Side-chain swaps in a minibinder against SCO1/SenC

The target, the electron transport protein SCO1/SenC from Bacteroidota: MLTLLYSCNHSEKVITNKKETLPFYNTADFDAEWIDEKDSSYKKIHTIDSFSLQSQLGNVITKDSLDGNIYVANFFFSICPSICPKMTNNFKTLQDSFINNKQIKLVSFSVMPWVDSVKVLNEYAKRNHINPSKWYLLTGDKEEIYHLARTSFFAEKGLGLQKNSDEFLHTESMLLIDKKGRIRGIYNATQKPDIERVVDDIKVLMKE

The starting minibinder, 78 residues long: GREMRRYFYEEMREIAMRFMYLDERGLLDKKDEKRFRKKFEKFLDILYREDVSEEDFNELREILEEMREFLDRAEARA

Here is the predicted structure of the unmutated complex.
Amino acid sequence: MLTLLYSCNHSEKVITNKKETLPFYNTADFDAEWIDEKDSSYKKIHTIDSFSLQSQLGNVITKDSLDGNIYVANFFFSICPSICPKMTNNFKTLQDSFINNKQIKLVSFSVMPWVDSVKVLNEYAKRNHINPSKWYLLTGDKEEIYHLARTSFFAEKGLGLQKNSDEFLHTESMLLIDKKGRIRGIYNATQKPDIERVVDDIKVLMKE
Amino acid sequence: GREMRRYFYEEMREIAMRFMYLDERGLLDKKDEKRFRKKFEKFLDILYREDVSEEDFNELREILEEMREFLDRAEARA
């Protein structure tokens, strides 16, 4: 007779709610913050800034174009000899996993827009079997991209534009962004277990 | 093959980083950027050919030399 009270009282509602949600990431420290909608801090959750950049097809992609979608974002450049091909292959796994989900996107921002023209990115997409309706490769104004990287995506260390080739810091990180432009996860794009984790986390966000 | 492509990737990356360094110092303008971008486009068109010949590798070397000379002239304006 007390067994029914155990089920109702202690486990199902509390555990289910906590295990079915994702934290928020509001600062460059990437400290996970578990924020409930009723919390006063919910209105202060960090969101991605506005931007206007060109895709590999030449059309303009903005923050408004992405709002309402769940997306995974990273930073790259087309002439990276080792790390970007690995990240591109892993992102292709994400693309293929959600090919039929119209609200799931991938977004890659170029950190070398002076090399990565629309033409260069279009050819890159073809060589790597990138579906342009699912996965945007974005280029444009360098200062706009670096501002986004620094202030919205907290990728300052990951830009990979240091002059010291031994200290080449690149964007190994990928970020999960929800439909309202909030950061919900951070992952290493070169690691297959992290790809599996972001797939699972996307499924959690789809239920929100 | 693959070793030669890695060489050209590294050389192009160094040139792209040098371009950024000079641009941050105000030594390059939008006309320079457009010219440099066209050189990179040609370089990548050759590098990504399925069958890259020895003549193609020689053309890649020539493009790199032209890009370096361009950057050298831009730096000399300082």

The site is made largely of target loops. One presents Phe77, Ile79 and Pro81, and another runs from Met112 through Trp114 and Val115 to Ser117. Helices nearby contribute Lys119, Val120, Arg127 and Lys142. The binder lays its first two helices across this surface.

None of these binders has been made or assayed, and all structures and effects on binding are predictions. Each variant is compared with the template, the best design up to that point.

The first variant has glutamate in place of Met12, on the binder's first helix. It is predicted to diminish binding sharply. Methionine rests against the target's Ile79, whereas the variant cannot be placed reliably on the target. A charge is probably costly beside this hydrocarbon side chain. The template stays.

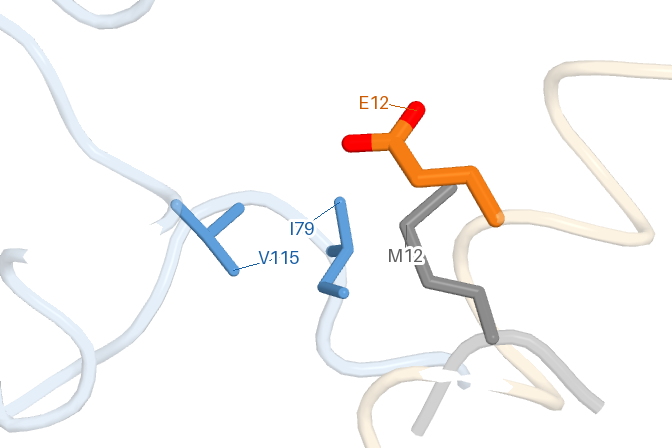
Glutamate replaces Met12 near the target's Ile79 and Val115, with the old side chain gray, the new one orange and target residues blue. Each close-up shows one of several predicted models, with close polar atoms joined by dashes; the text follows the consensus of the predictions, so the two can differ.

Lysine in place of Arg18, with phenylalanine in place of Arg37, is predicted to diminish binding greatly. Arg18 has no consistent partner on the target, but Arg37, on the second helix, hydrogen-bonds to the backbone of the target's Pro113. Phenylalanine cannot form that bond, a plausible cause, although the swaps are not separated and the variant's position is uncertain. Neither is kept.

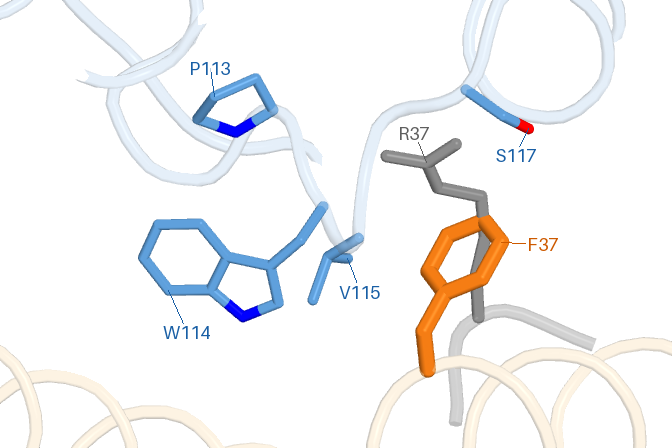
Phenylalanine replaces Arg37 beside the target's Pro113, Trp114, Val115 and Ser117.

Next, phenylalanine stands in place of both Met20 and Tyr48, and predicted binding is diminished. In the template, Met20 touches the target's Trp114 and Leu161, while Tyr48 lies along its Arg127. The variant has no dependable bound structure to show which swap is responsible, and it is set aside.

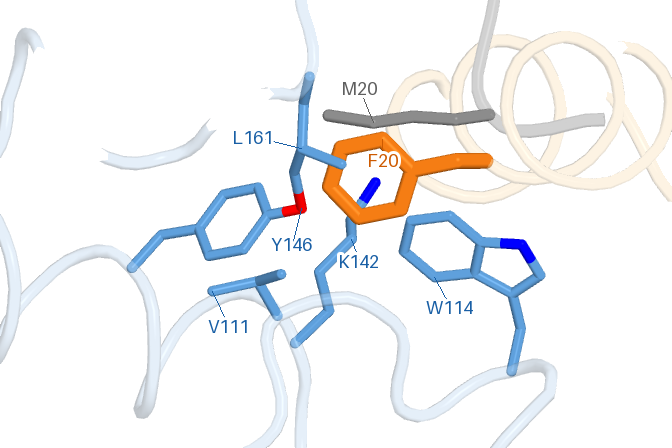
Phenylalanine replaces Met20 near the target's Trp114, Lys142 and Leu161, with the variant overlaid on the template's pose.

Valine in place of Met12 and isoleucine in place of Met20 are together predicted to diminish binding. Both remain hydrophobic, but they branch near the backbone, which suits a helix less well and may limit their reach toward the target's Ile79 and Trp114. No trustworthy pose supports this inference, and both methionines stay.

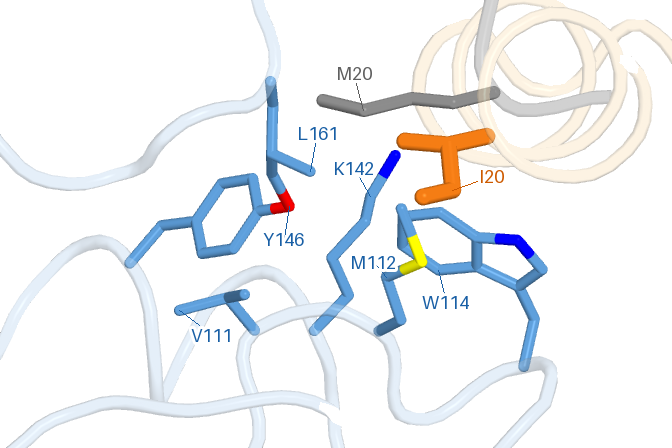
Isoleucine replaces Met20 near the target's Met112, Trp114 and Leu161, overlaid on the template's pose.

With tyrosine in place of Phe40 and aspartate in place of Glu50, the prediction is a boost in binding. Phe40, on the second helix, meets the target's Val115; tyrosine meets Ile79 and Val120 as well, spanning both loops. Binder position 50 lies in a loop and has no lasting target contact either way. The broader packing is thus the likelier explanation, and the variant becomes the template with both swaps.

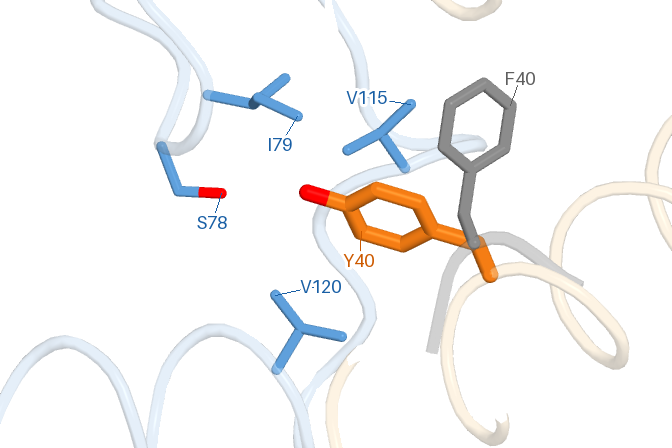
Tyrosine replaces Phe40 among the target's Ser78, Ile79, Val115 and Val120.

Tyrosine in place of Phe36, combined with arginine in place of Glu41, is predicted to diminish binding severely. Phe36 leans on the target's Trp114, and Glu41 hydrogen-bonds to its Ser117. Arginine would bring a positive charge near the target's Lys119, and tyrosine a hydroxyl into a nonpolar contact. Either could be at fault, since the variant's placement is unreliable. Both are dropped.

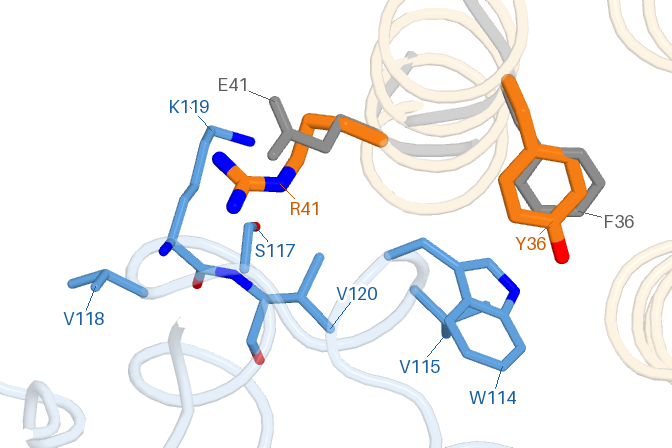
Arginine replaces Glu41 and tyrosine replaces Phe36 near the target's Trp114, Ser117 and Lys119, overlaid on the template's pose.

A single swap, tryptophan in place of Asp23, diminishes predicted binding. Aspartate forms a salt bridge with the target's Lys142. Tryptophan lies against that lysine and the target's Trp114, but cannot pair with the charge. The added packing apparently fails to repay the lost bridge, so Asp23 remains.

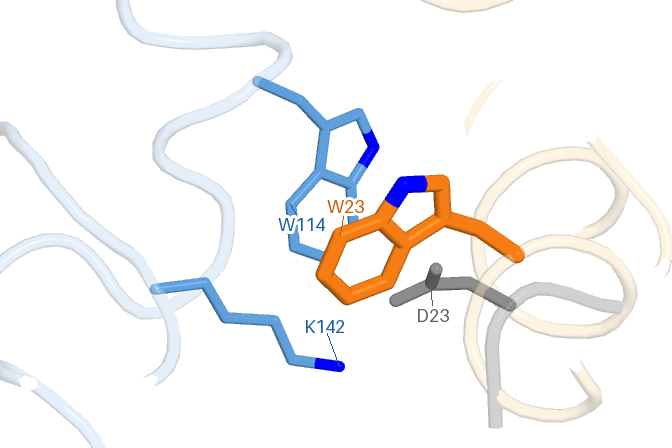
Tryptophan replaces Asp23 beside the target's Trp114 and Lys142.

Phenylalanine in place of Glu33 is predicted to leave binding essentially unchanged. Glutamate touches the target's Trp114 and pairs with its Lys142, while the ring keeps only the Trp114 contact. New contacts elsewhere, including a hydrogen bond from the binder's Arg37 to the Trp114 backbone, may compensate. The swap is not adopted.

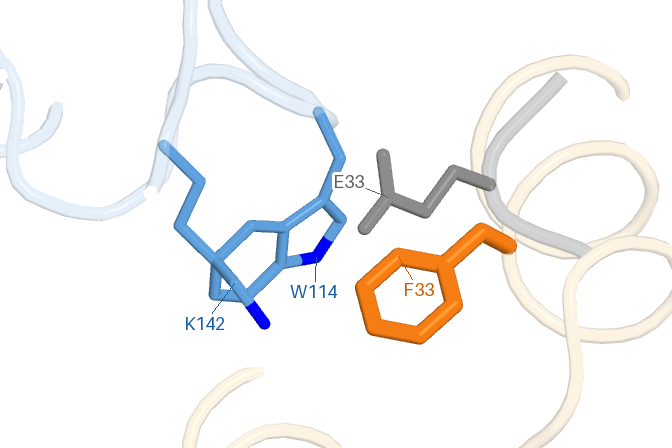
Phenylalanine replaces Glu33 beside the target's Trp114 and Lys142.

Putting leucine in place of Tyr9 and methionine in place of Arg37 is predicted to diminish binding markedly. Tyrosine rests on the target's Ile79, which leucine only grazes here. Methionine keeps arginine's contact with the target's Ser117 and adds Trp114, but the whole binder shifts. Its Met20 loses the target's Met112 and Leu161, and its Glu33 loses Lys142. The damage seems spread across the interface, and the template stands.

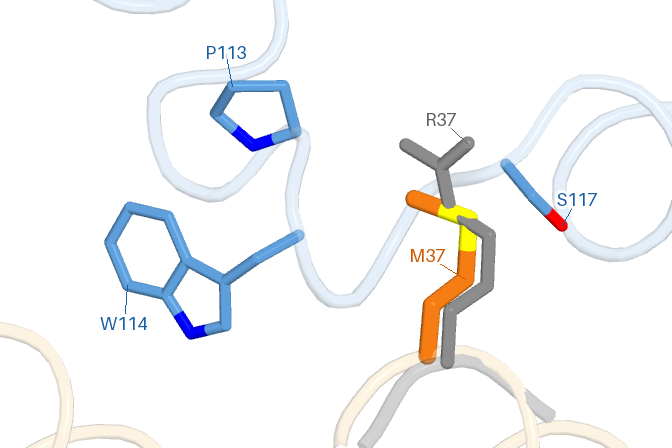
Methionine replaces Arg37 near the target's Pro113, Trp114 and Ser117.

Phenylalanine in place of Arg13, with tyrosine in place of Met20, is predicted to boost binding. Arginine touches the target's Ile79 in this template, whereas the ring settles among Phe77, Met112, Ser165 and Phe168, a mostly hydrophobic patch that should suit it. Tyr20 gives up the target's Met112 and Leu161, keeps Trp114 and reaches Lys142. The binder's Glu24 also takes over from Glu33 in pairing with that lysine. The credit cannot be divided, and both swaps enter the template.

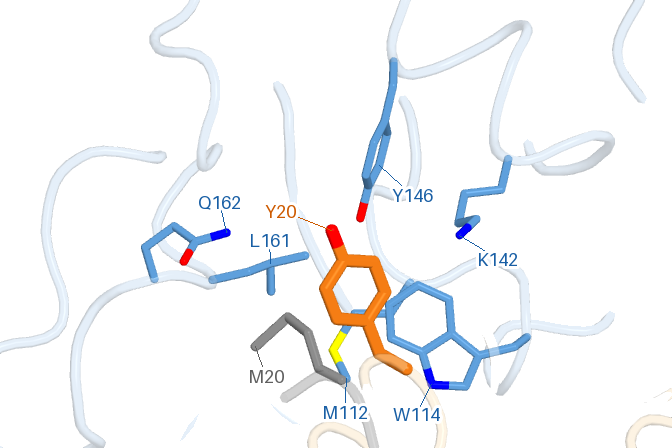
Tyrosine replaces Met20 near the target's Met112, Trp114, Lys142 and Leu161.

Predicted binding is greatly diminished by methionine in place of Ala16 and tryptophan in place of Met17. Ala16 makes a backbone hydrogen bond to the target's Trp114, and Met17 touches its Leu161. The larger residues trade these for contacts with the target's Met112, Val115 and Phe168. Extra bulk may prevent the close approach that the hydrogen bond needs. The variant is discarded.

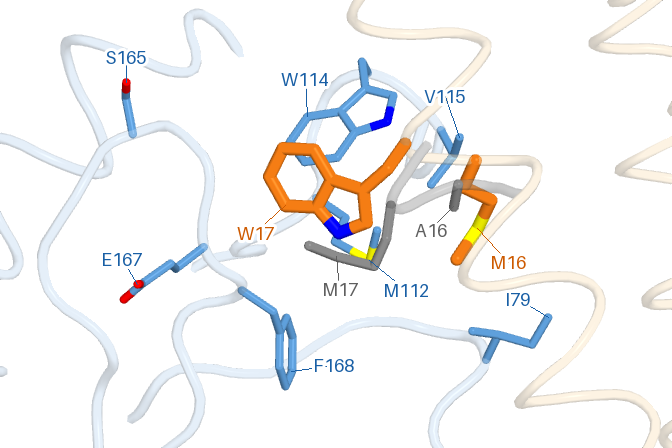
Methionine replaces Ala16 and tryptophan replaces Met17 near the target's Met112, Trp114, Val115 and Phe168.

Serine in place of Ala16, paired with leucine in place of Phe36, is also predicted to diminish binding steeply. Serine preserves the backbone bond and touches the target's Val115, so that bond alone is not enough. Leucine loses the hold Phe36 has on Val115, while the binder's Tyr40 loses the target's Ile79 and its Glu24 loses Lys142. Poorer packing or a hydroxyl in nonpolar surroundings could be responsible. The template is retained.

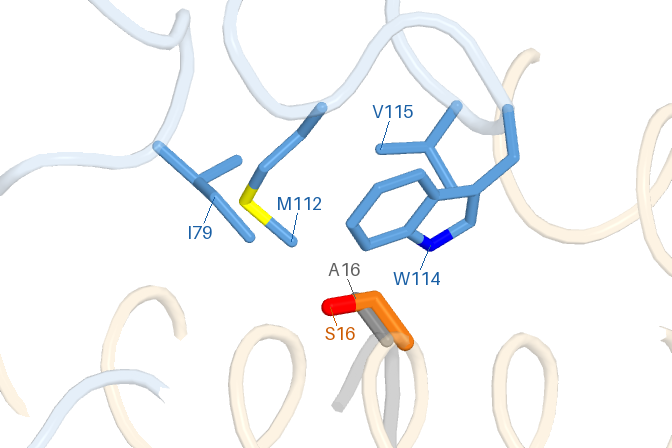
Serine replaces Ala16 near the target's Ile79, Met112, Trp114 and Val115.

Leucine in place of Tyr9 returns, now with phenylalanine in place of Tyr48, and the pair is predicted to boost binding. Leucine keeps the target's Ile79 and adds Pro81, both good nonpolar partners, while Phe48 lies along the target's Arg127 as tyrosine did. The binder's Tyr20 gains a hydrogen bond to the target's Lys142, though Glu24 loses its bridge there. Both swaps appeared earlier in variants that fared worse, so their partners or the surrounding template evidently matter. Both are carried forward.

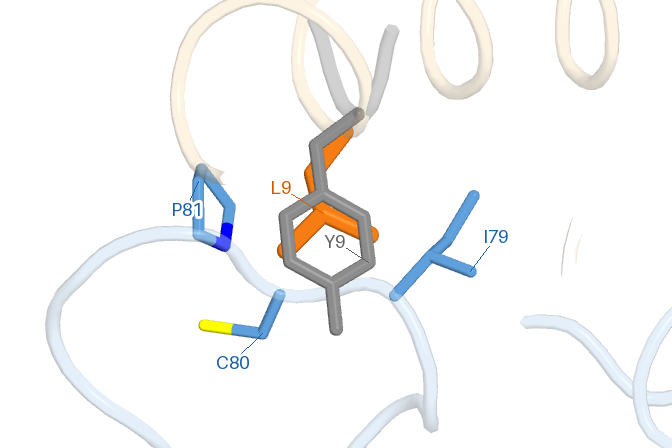
Leucine replaces Tyr9 beside the target's Ile79, Cys80 and Pro81.

Glycine in place of Arg37, on its own, is predicted to diminish binding. Arginine here hydrogen-bonds to the backbone of the target's Trp114, a residue glycine scarcely reaches, and the binder's Ala16 loses its own bond to Trp114. Like the phenylalanine and methionine tried here, glycine has no side-chain hydrogen-bond donor, which suggests that arginine helps anchor this loop. Arg37 stays.

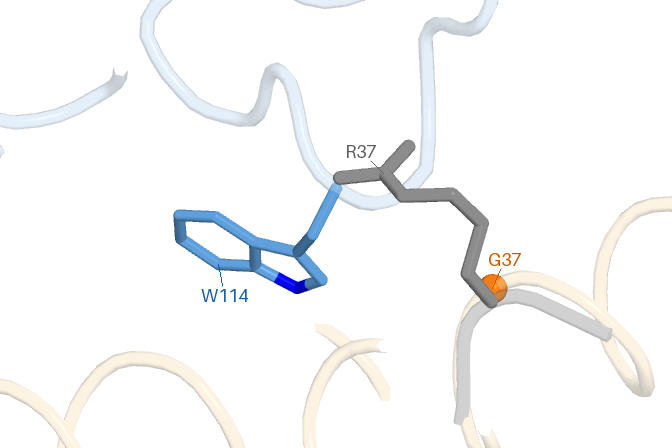
Glycine replaces Arg37 near the target's Trp114, with the template overlaid on the variant's pose.

Alanine in place of Leu44 boosts predicted binding. Leucine touches the target's Ile79 and alanine has no regular partner, so the local contacts do not explain the gain. The smaller residue may let the helices settle differently: the binder's Arg6 now hydrogen-bonds to the backbone of the target's Pro81, and its Phe19 and Tyr20 reach the target's Trp114 and Tyr146, respectively, although some other packing is lost. This variant becomes the template.

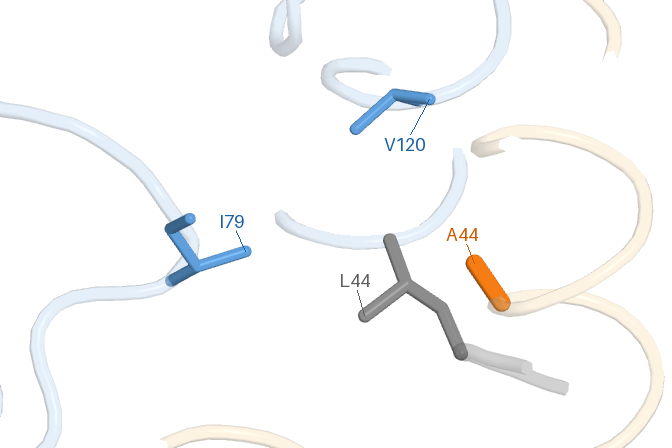
Alanine replaces Leu44 near the target's Ile79 and Val120.

That template is the best design overall. It carries Leu9, Phe13, Tyr20, Tyr40, Ala44, Phe48 and Asp50, has a confidently modelled interface, and is predicted to bind far better than the starting design.

Its sequence: GREMRRYFLEEMFEIAMRFYYLDERGLLDKKDEKRFRKKYEKFADILFRDDVSEEDFNELREILEEMREFLDRAEARA

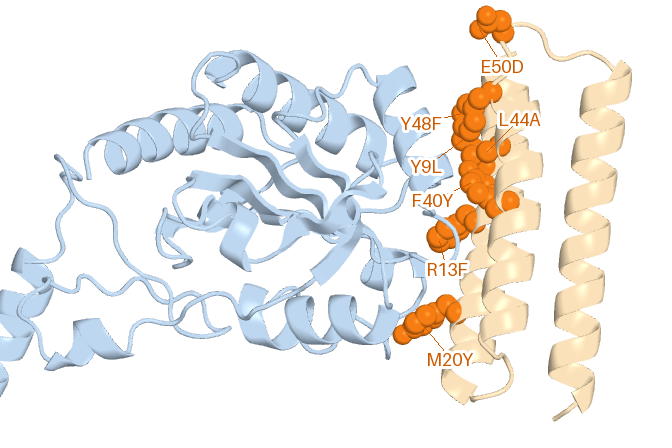
The final complex, with the target pale blue, the binder pale orange and side chains that differ from the start as orange spheres.

Against this target, the predictions favor a hydrophobic center with polar anchors around it. The binder's Leu9, Phe13 and Tyr40 cover the target's Ile79, with Phe13 extending to Phe77 and Met112, and Tyr40 to Val115 and Val120. Aromatic rings at binder positions 19, 20 and 36 surround the target's Trp114, and another at 48 meets its Arg127. Alanine is favored at 16, where the backbone bonds to Trp114, and at 44. The binder's Arg37 lies along the Trp114 loop, and acidic residues at 23, 24, 41 and 45 face the target's Lys142 and Lys119.

The clearest things to avoid are a negative charge at binder position 12 and the loss of Asp23 or Arg37. Enlarging Ala16, replacing Phe36 and reversing the charge of Glu41 also look unfavorable, though each is seen only alongside another swap.